# Substitutions in a nanobody designed against a DUF2835 protein

The target was a DUF2835 family protein from Nitrospirota. Its site consisted of several β-strands, a loop leading into one of them, and a neighbouring helix.

Target sequence: MPEVRVFLDISAQEFLAYYQGRADAVLARANDGRTVQFPARVLRPFLTRQGIVGEFLIRFDEQQKFVAIQRLHEEAPPSRTSETS

Starting nanobody (VHH) sequence: QVQLQESGGGLVQAGGSLRLSCAASGRIDRPLLMGWYRQAPGKEREFVATIAKNGLINYADSVKGRFTISRDNAKNTVYLQMNSLKPEDTAVYYCAAREIIRARNFVILLTTGEYWGQGTQVTVSS

All structures and outcomes below are predictions of a structural model, plausible but not verified by experiment. Residues are numbered sequentially along each chain, not by an antibody scheme, and belong to the nanobody unless identified as the target's.

In the starting design, CDR3 ran alongside a target strand. Val107, Leu109 and Thr111 formed backbone hydrogen bonds with the target stretch from Arg22 to Leu27. Phe106 lay against target Leu8, Ile10, Val26 and Ala28, while CDR2 touched target Leu27, Arg29 and Thr35. At each step, a script made substitutions in the best design so far, called the incumbent, and the variant was compared with it.

## 1. R104Y and V107Q

Together, R104Y and V107Q had a negative predicted effect. Arg104 had made no steady contact, whereas Val107 had paired with the backbone of target Leu27 and rested against that residue. Polar glutamine may have suited this neighbour poorly, but the variant could not be placed reliably, and neither substitution was tested alone.

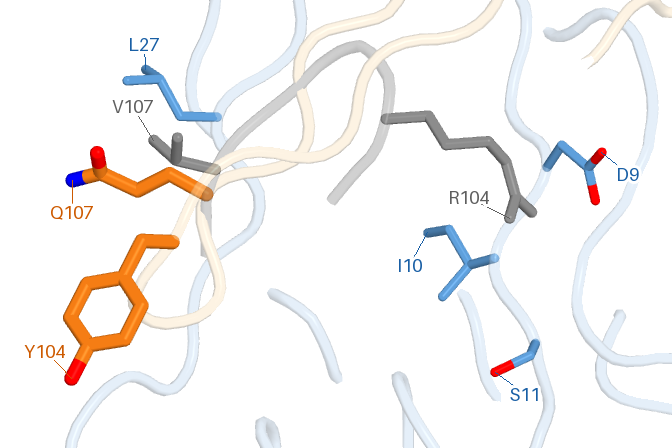
V107Q and R104Y near target Asp9, Ile10, Ser11 and Leu27, with old side chains gray, new ones orange and target residues blue. Here and below, any dashes link polar atoms that lie close in one sampled model; some don't hold up in repeat predictions, and the text doesn't count them.

## 2. R98Y

The predicted effect of R98Y was negative. Arg98 in CDR3 had formed a salt bridge with target Asp24, which neutral tyrosine cannot reproduce. No dependable binding arrangement emerged, suggesting that this charge pair helped position the nanobody.

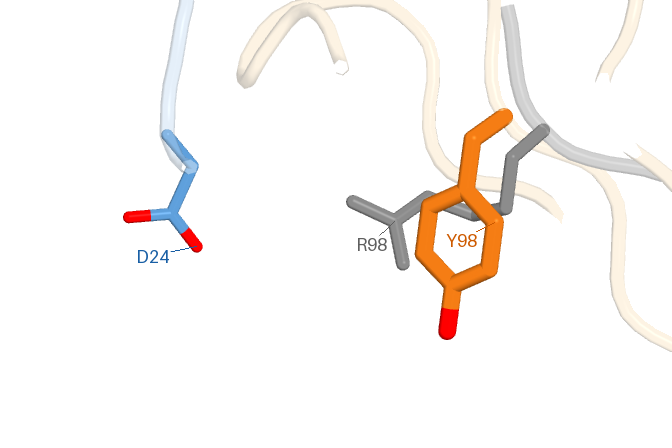
R98Y beside target Asp24.

## 3. R30K, F106I, V107G and L109V

Combining R30K in CDR1 with F106I, V107G and L109V gave a negative predicted effect. Position 30, previously near target Arg22, kept its positive charge, while three hydrophobic CDR3 side chains shrank or disappeared. Reduced packing and glycine's flexibility could explain the uncertain pose, although no single substitution could be blamed.

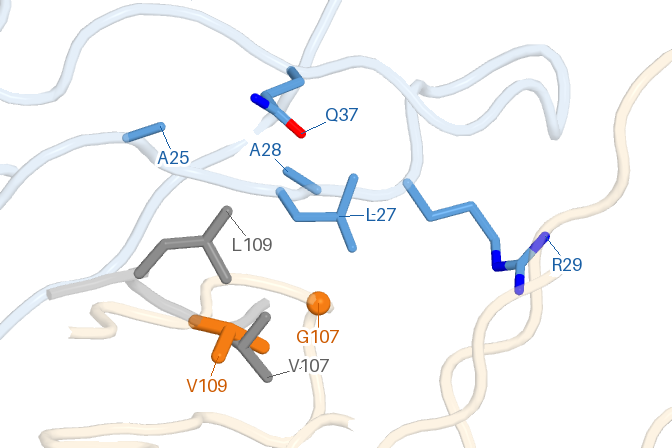
L109V and V107G, overlaid on the earlier pose, near target Ala25, Leu27 and Ala28.

## 4. I108M and T111Y

For I108M with T111Y, the prediction was negative. Ile108 had touched target Ala23, and Thr111 had hydrogen-bonded to the backbone of target Arg22. Tyrosine carries its hydroxyl much farther out than threonine and may not have fitted there, but the complex was too uncertain to separate the two changes.

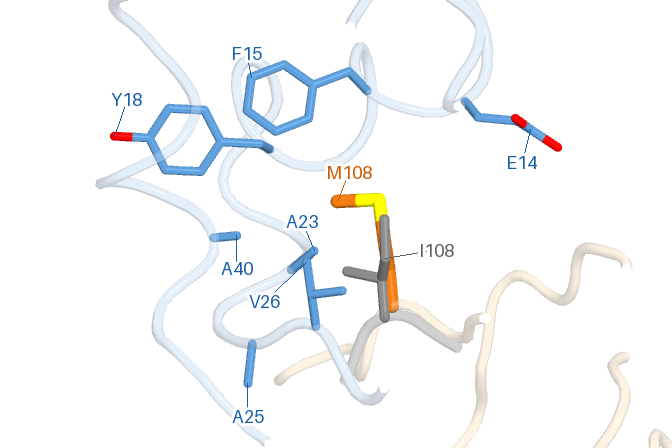
I108M among target Glu14, Phe15, Tyr18, Ala23 and Val26.

## 5. I108W

I108W had a positive predicted effect, and the variant became the incumbent. Where isoleucine had touched target Ala23, tryptophan lay against target Leu27 and paired with its backbone, a role previously held by Val107. CDR3 thus appeared to have slipped along the target strand into a different register.

In the shifted pose, Ile101 reached target Ala23, and Arg102 contacted target Asp9 and Glu14. Phe106 left target Ile10, Val26 and Ala28. The benefit may therefore have come from the rearrangement as a whole.

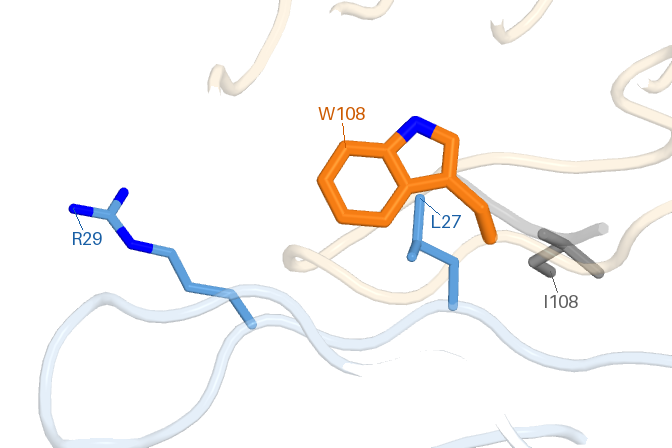
I108W near target Leu27 and Arg29, with the old binder overlaid on the new pose.

## 6. W108I and E114V

The reversal W108I, accompanied by E114V, produced a negative predicted effect. Ile108 returned to target Ala23, and position 114 lost a marginal contact with target Gln37. As the pose moved, Gly55, Ile57 and Asn105 gained hydrogen bonds, which apparently did not offset the contacts lost at positions 101, 102 and 108.

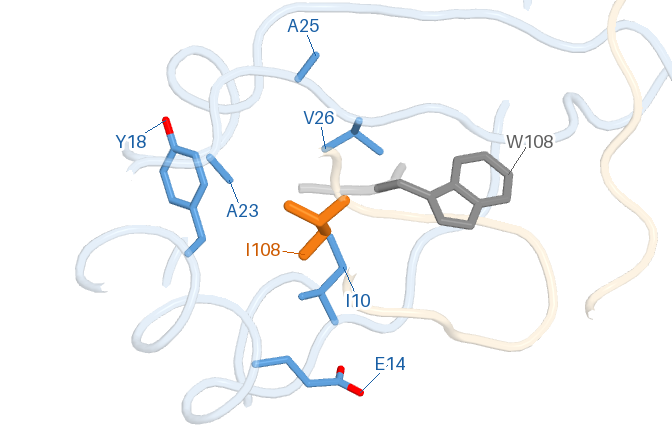
W108I near target Glu14, Ala23 and Val26, with the old binder overlaid on the new pose.

## 7. D29S, N58L, F106Y and E114V

The joint predicted effect of D29S, N58L, F106Y and E114V was positive, and all four were carried forward. Leu58 in CDR2 kept the contact with target Thr35, and Tyr106 kept the packing and backbone pairing with target Arg29. Ser29 and Val114 had no steady partners.

Elsewhere, target Asp9 gained a salt bridge from Arg102 and a hydrogen bond from Asn105. Removing two negative charges may have eased the approach to the target's acidic residues, but no substitution was isolated.

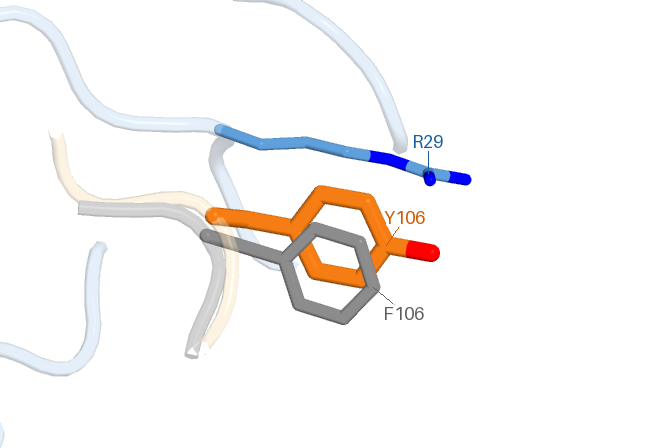
F106Y beside target Arg29.

## 8. R98V and G113D

Introducing R98V and G113D had a negative predicted effect. Neither new residue held a target contact. The salt bridge to target Asp24 disappeared, as did a hydrogen bond from Thr112 to the backbone of target Ala23. This agreed with step 2 on the value of Arg98, although Asp113 may also have contributed.

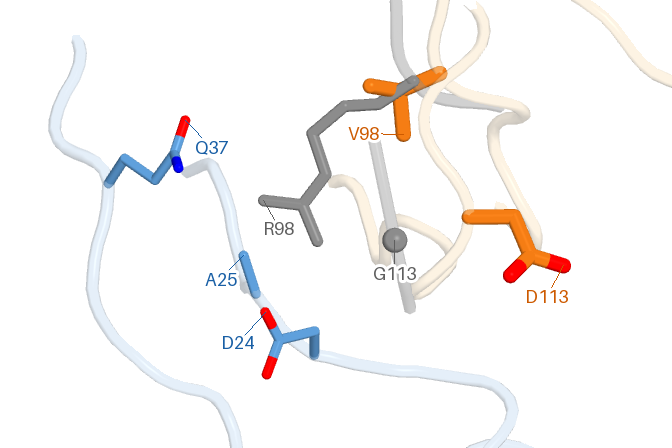
R98V and G113D near target Asp24, Ala25 and Gln37.

## 9. I101D

I101D alone had a strongly negative predicted effect. Ile101 had rested on target Ala23, and the variant had no reliable placement. Aspartate is costly to remove from water, and an alanine methyl group offers no compensating polar interaction, which probably disfavoured the substitution.

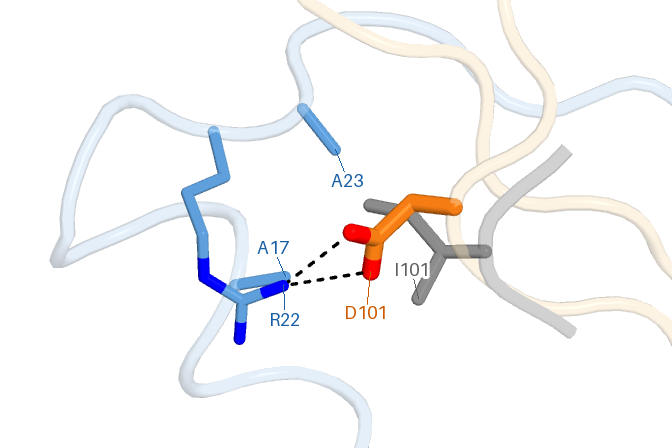
I101D near target Ala17, Arg22 and Ala23.

## 10. L110I

The prediction for L110I was negative. Isoleucine preserved leucine's backbone bonds to target Asp24 and Ala25 and extended its packing from target Ala25 to Leu27. Ile101 also reached target Arg22, but Arg102 lost its salt bridge with target Asp9. That loss may have outweighed the added packing.

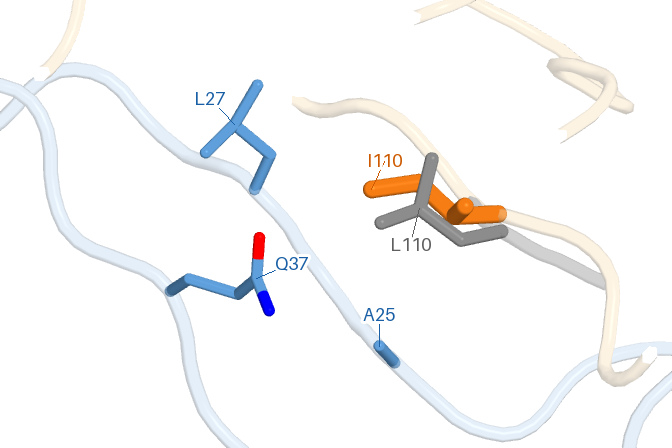
L110I near target Ala25, Leu27 and Gln37.

## 11. L58F, R102K, Y106Q and L109E

With L58F, R102K, Y106Q and L109E, the predicted effect was strongly negative. All four positions had been in contact: Leu58 with target Thr35, Arg102 with target Asp9 and Glu14, Tyr106 with target Arg29, and Leu109 with target Ala23. Placing glutamate at a nonpolar contact was one plausible cause, but no trustworthy pose was available to confirm it.

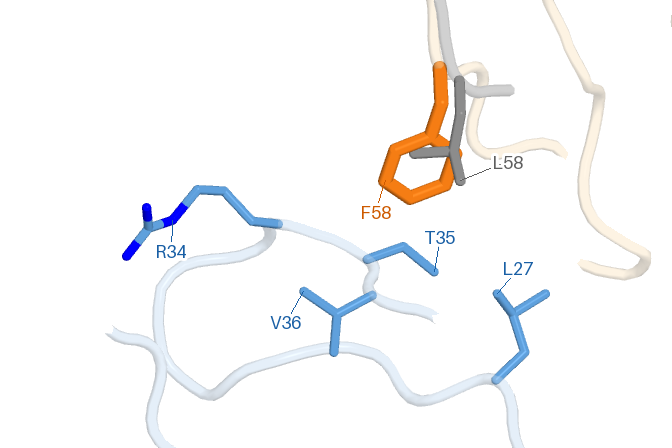
L58F, overlaid on the earlier pose, near target Leu27, Arg34, Thr35 and Val36.

## 12. I101V, R104S, Y106F and L110W

The set I101V, R104S, Y106F and L110W gave a large negative predicted effect. Serine could not maintain the salt bridges that Arg104 by then made with target Asp9 and Glu14, and tryptophan may have crowded the strand pairing at target Ala25. The binding geometry was unresolved, so the smaller changes at 101 and 106 could not be excluded.

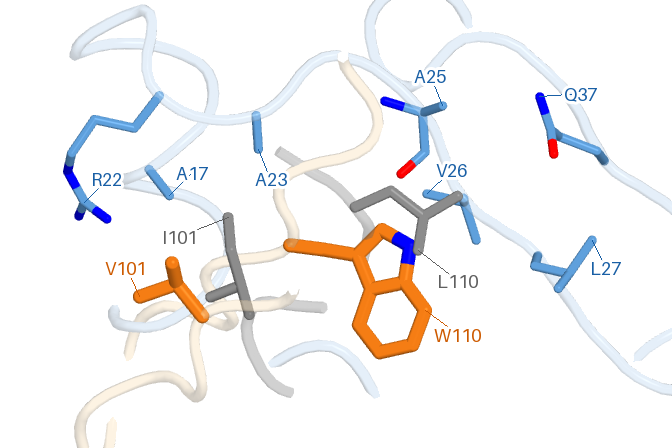
L110W and I101V, overlaid on the earlier pose, near target Arg22, Ala23, Ala25 and Leu27.

## 13. L110Q

On its own, L110Q had a strongly negative predicted effect. Leu110 had covered target Ala25 while pairing with the strand's backbone. Glutamine could in principle make the same backbone bonds, yet no convincing pose was found. In this register, the pairing seemed to need a nonpolar side chain over it.

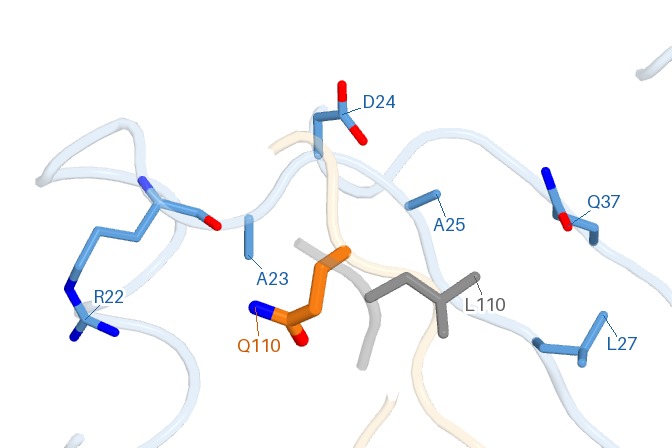
L110Q, overlaid on the earlier pose, near target Asp24, Ala25, Leu27 and Gln37.

## 14. R30S, I100T, W108I and L109I

R30S, I100T, W108I and L109I together had a positive predicted effect and entered the incumbent. Ser30 and Thr100 made no steady contacts, but R30S removed a positive charge near target Arg22, possibly relieving repulsion. The pose shifted back to the starting register, with Ile108 on target Ala23 and Ile109 paired with target Asp24 and Ala25.

CDR2 gained contacts with target Leu27, Ala28 and Thr35, while Ile101 and Arg102 gave up contacts from the previous pose. The contrast with step 6 suggested that the value of Ile108 depended on the surrounding sequence.

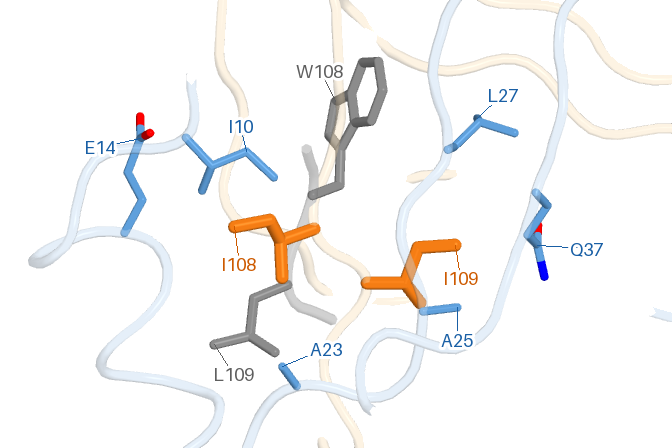
L109I and W108I near target Ala23, Ala25 and Leu27, with the old binder overlaid on the new pose.

## 15. L33I, L58S, L110K and T111M

The predicted effect of L33I, L58S, L110K and T111M was strongly negative. Leu33 in CDR1 had only grazed target Leu27, whereas Leu58 had covered target Leu27 and Thr35. Lysine put a like charge where Leu110 had met target Arg22, and methionine lacked the hydroxyl through which Thr111 had bonded to the backbone of target Gly21 and Arg22. Any of these changes might have left the pose undefined.

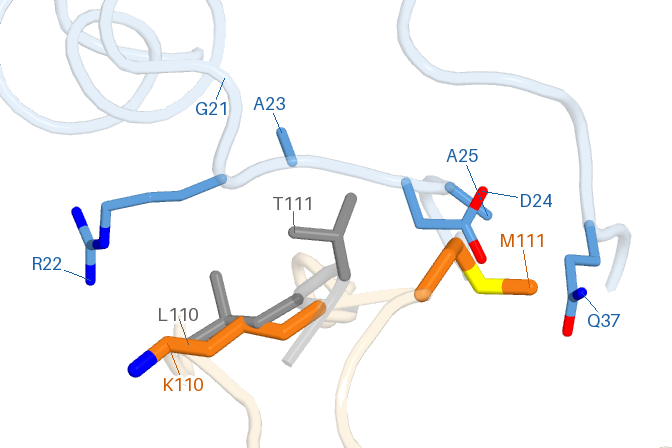
T111M and L110K, overlaid on the earlier pose, near target Gly21, Arg22, Ala23 and Asp24.

## 16. A103G

A103G in CDR3 gave a positive predicted effect and was retained. Alanine had only brushed target Glu14, and glycine made no steady contact. The contacts did not explain the gain, though glycine may have allowed a less strained loop.

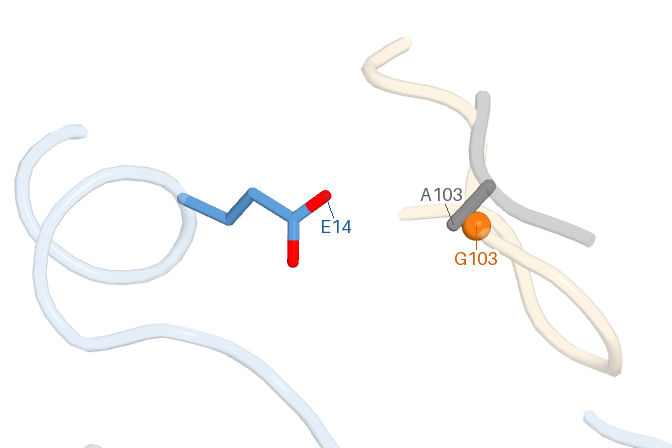
A103G beside target Glu14.

## 17. I109D

For I109D, the predicted effect was large and negative. Ile109 had paired with the backbone of target Asp24 and Ala25 and covered the latter. Aspartate brought a charge to that nonpolar contact, near an acidic target residue, and the nanobody could no longer be placed with confidence. As in step 13, the residue facing target Ala25 appeared to need a hydrophobic side chain.

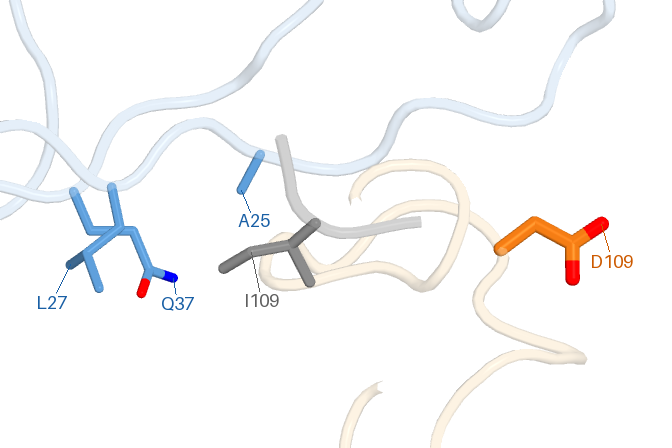
I109D, overlaid on the earlier pose, near target Ala25, Leu27 and Gln37.

## 18. L33P, L58N, Y106G and I109L

Applied together, L33P, L58N, Y106G and I109L had a strongly negative predicted effect. Glycine removed the Tyr106 side chain, which had lain against target Asp9, Ile10 and Ala28 and hydrogen-bonded to target Asp9 and Glu14. Proline may also have distorted CDR1. Asn58 and Leu109 had been accommodated in the starting design, making them less likely causes, but no reliable pose settled the matter.

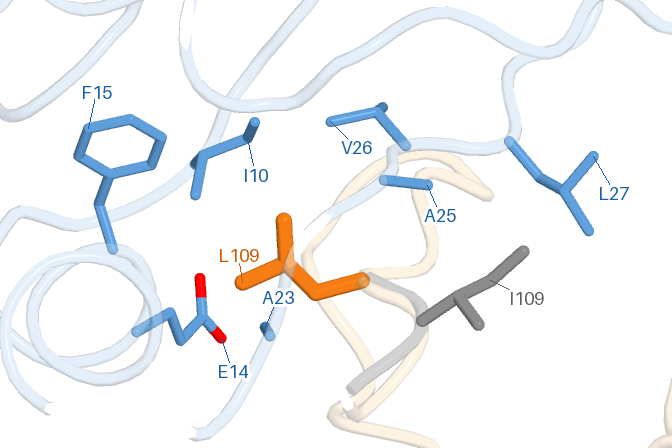
I109L with target Ala23, Ala25, Val26 and Leu27.

## 19. Y106W and I109V

Y106W with I109V yielded a positive predicted effect, and both were kept. Trp106 gave up tyrosine's hydrogen bonds and settled against target Leu8, Ile10, Glu14 and Ala28. Val109 preserved the backbone pairing and the contact with target Ala25, while Ile108 lost its packing against target Glu14. The larger ring may have filled this mostly hydrophobic patch better, although its contribution was not isolated.

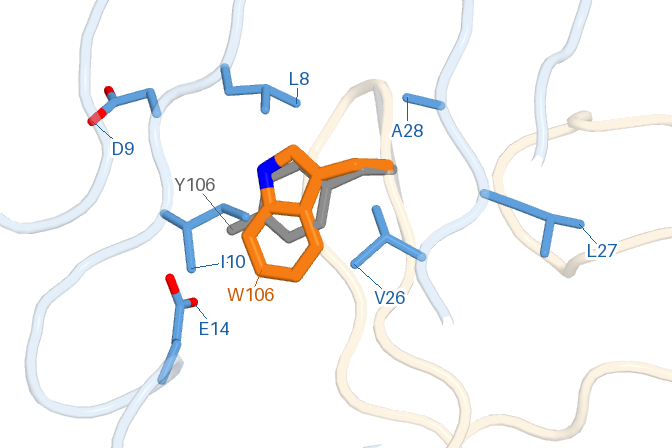
Y106W among target Leu8, Ile10, Glu14 and Ala28.

## The final design

The variant from step 19 was the best overall. It was predicted to be far better than the start and had a confidently modelled interface. Its net substitutions were D29S, R30S, N58L, I100T, A103G, F106W, L109V and E114V.

Final sequence: QVQLQESGGGLVQAGGSLRLSCAASGRISSPLLMGWYRQAPGKEREFVATIAKNGLILYADSVKGRFTISRDNAKNTVYLQMNSLKPEDTAVYYCAARETIRGRNWVIVLTTGVYWGQGTQVTVSS

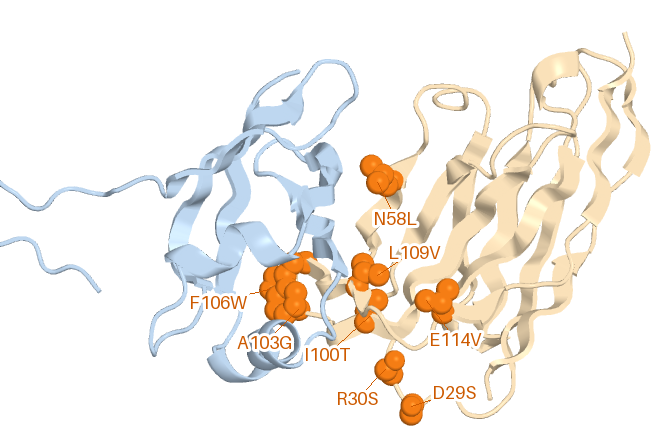
The final complex, with the target pale blue, the binder pale orange and side chains that differ from the start as orange spheres.

## What the target wants from a binder

The predictions favoured a CDR3 paired backbone to backbone with the target stretch from Arg22 to Arg29, through Asn105, Val107, Val109 and Thr111 in the final register. Aliphatic side chains covered this pairing: Val107 on target Leu27, Ile108 on target Ala23, valine or isoleucine at 109 on target Ala25, and Leu110 against target Arg22.

Around that core, the best model placed a large aromatic at 106 against target Leu8, Ile10 and Ala28, Arg98 opposite target Asp24, and the Thr111 hydroxyl at the target loop. CDR2 added backbone hydrogen bonds to target Arg29 and Thr35, with leucines at 56 and 58 providing packing.

The predictions most clearly disfavoured losing Arg98, or putting aspartate or glutamine at the nonpolar contacts tested singly, aspartate against target Ala23 and either against target Ala25. Glycine at 106 or 107 and larger residues at 111 were also disfavoured, though only in combinations. Because CDR3 could change register, these preferences are best read in terms of the target surface that each side chain faces.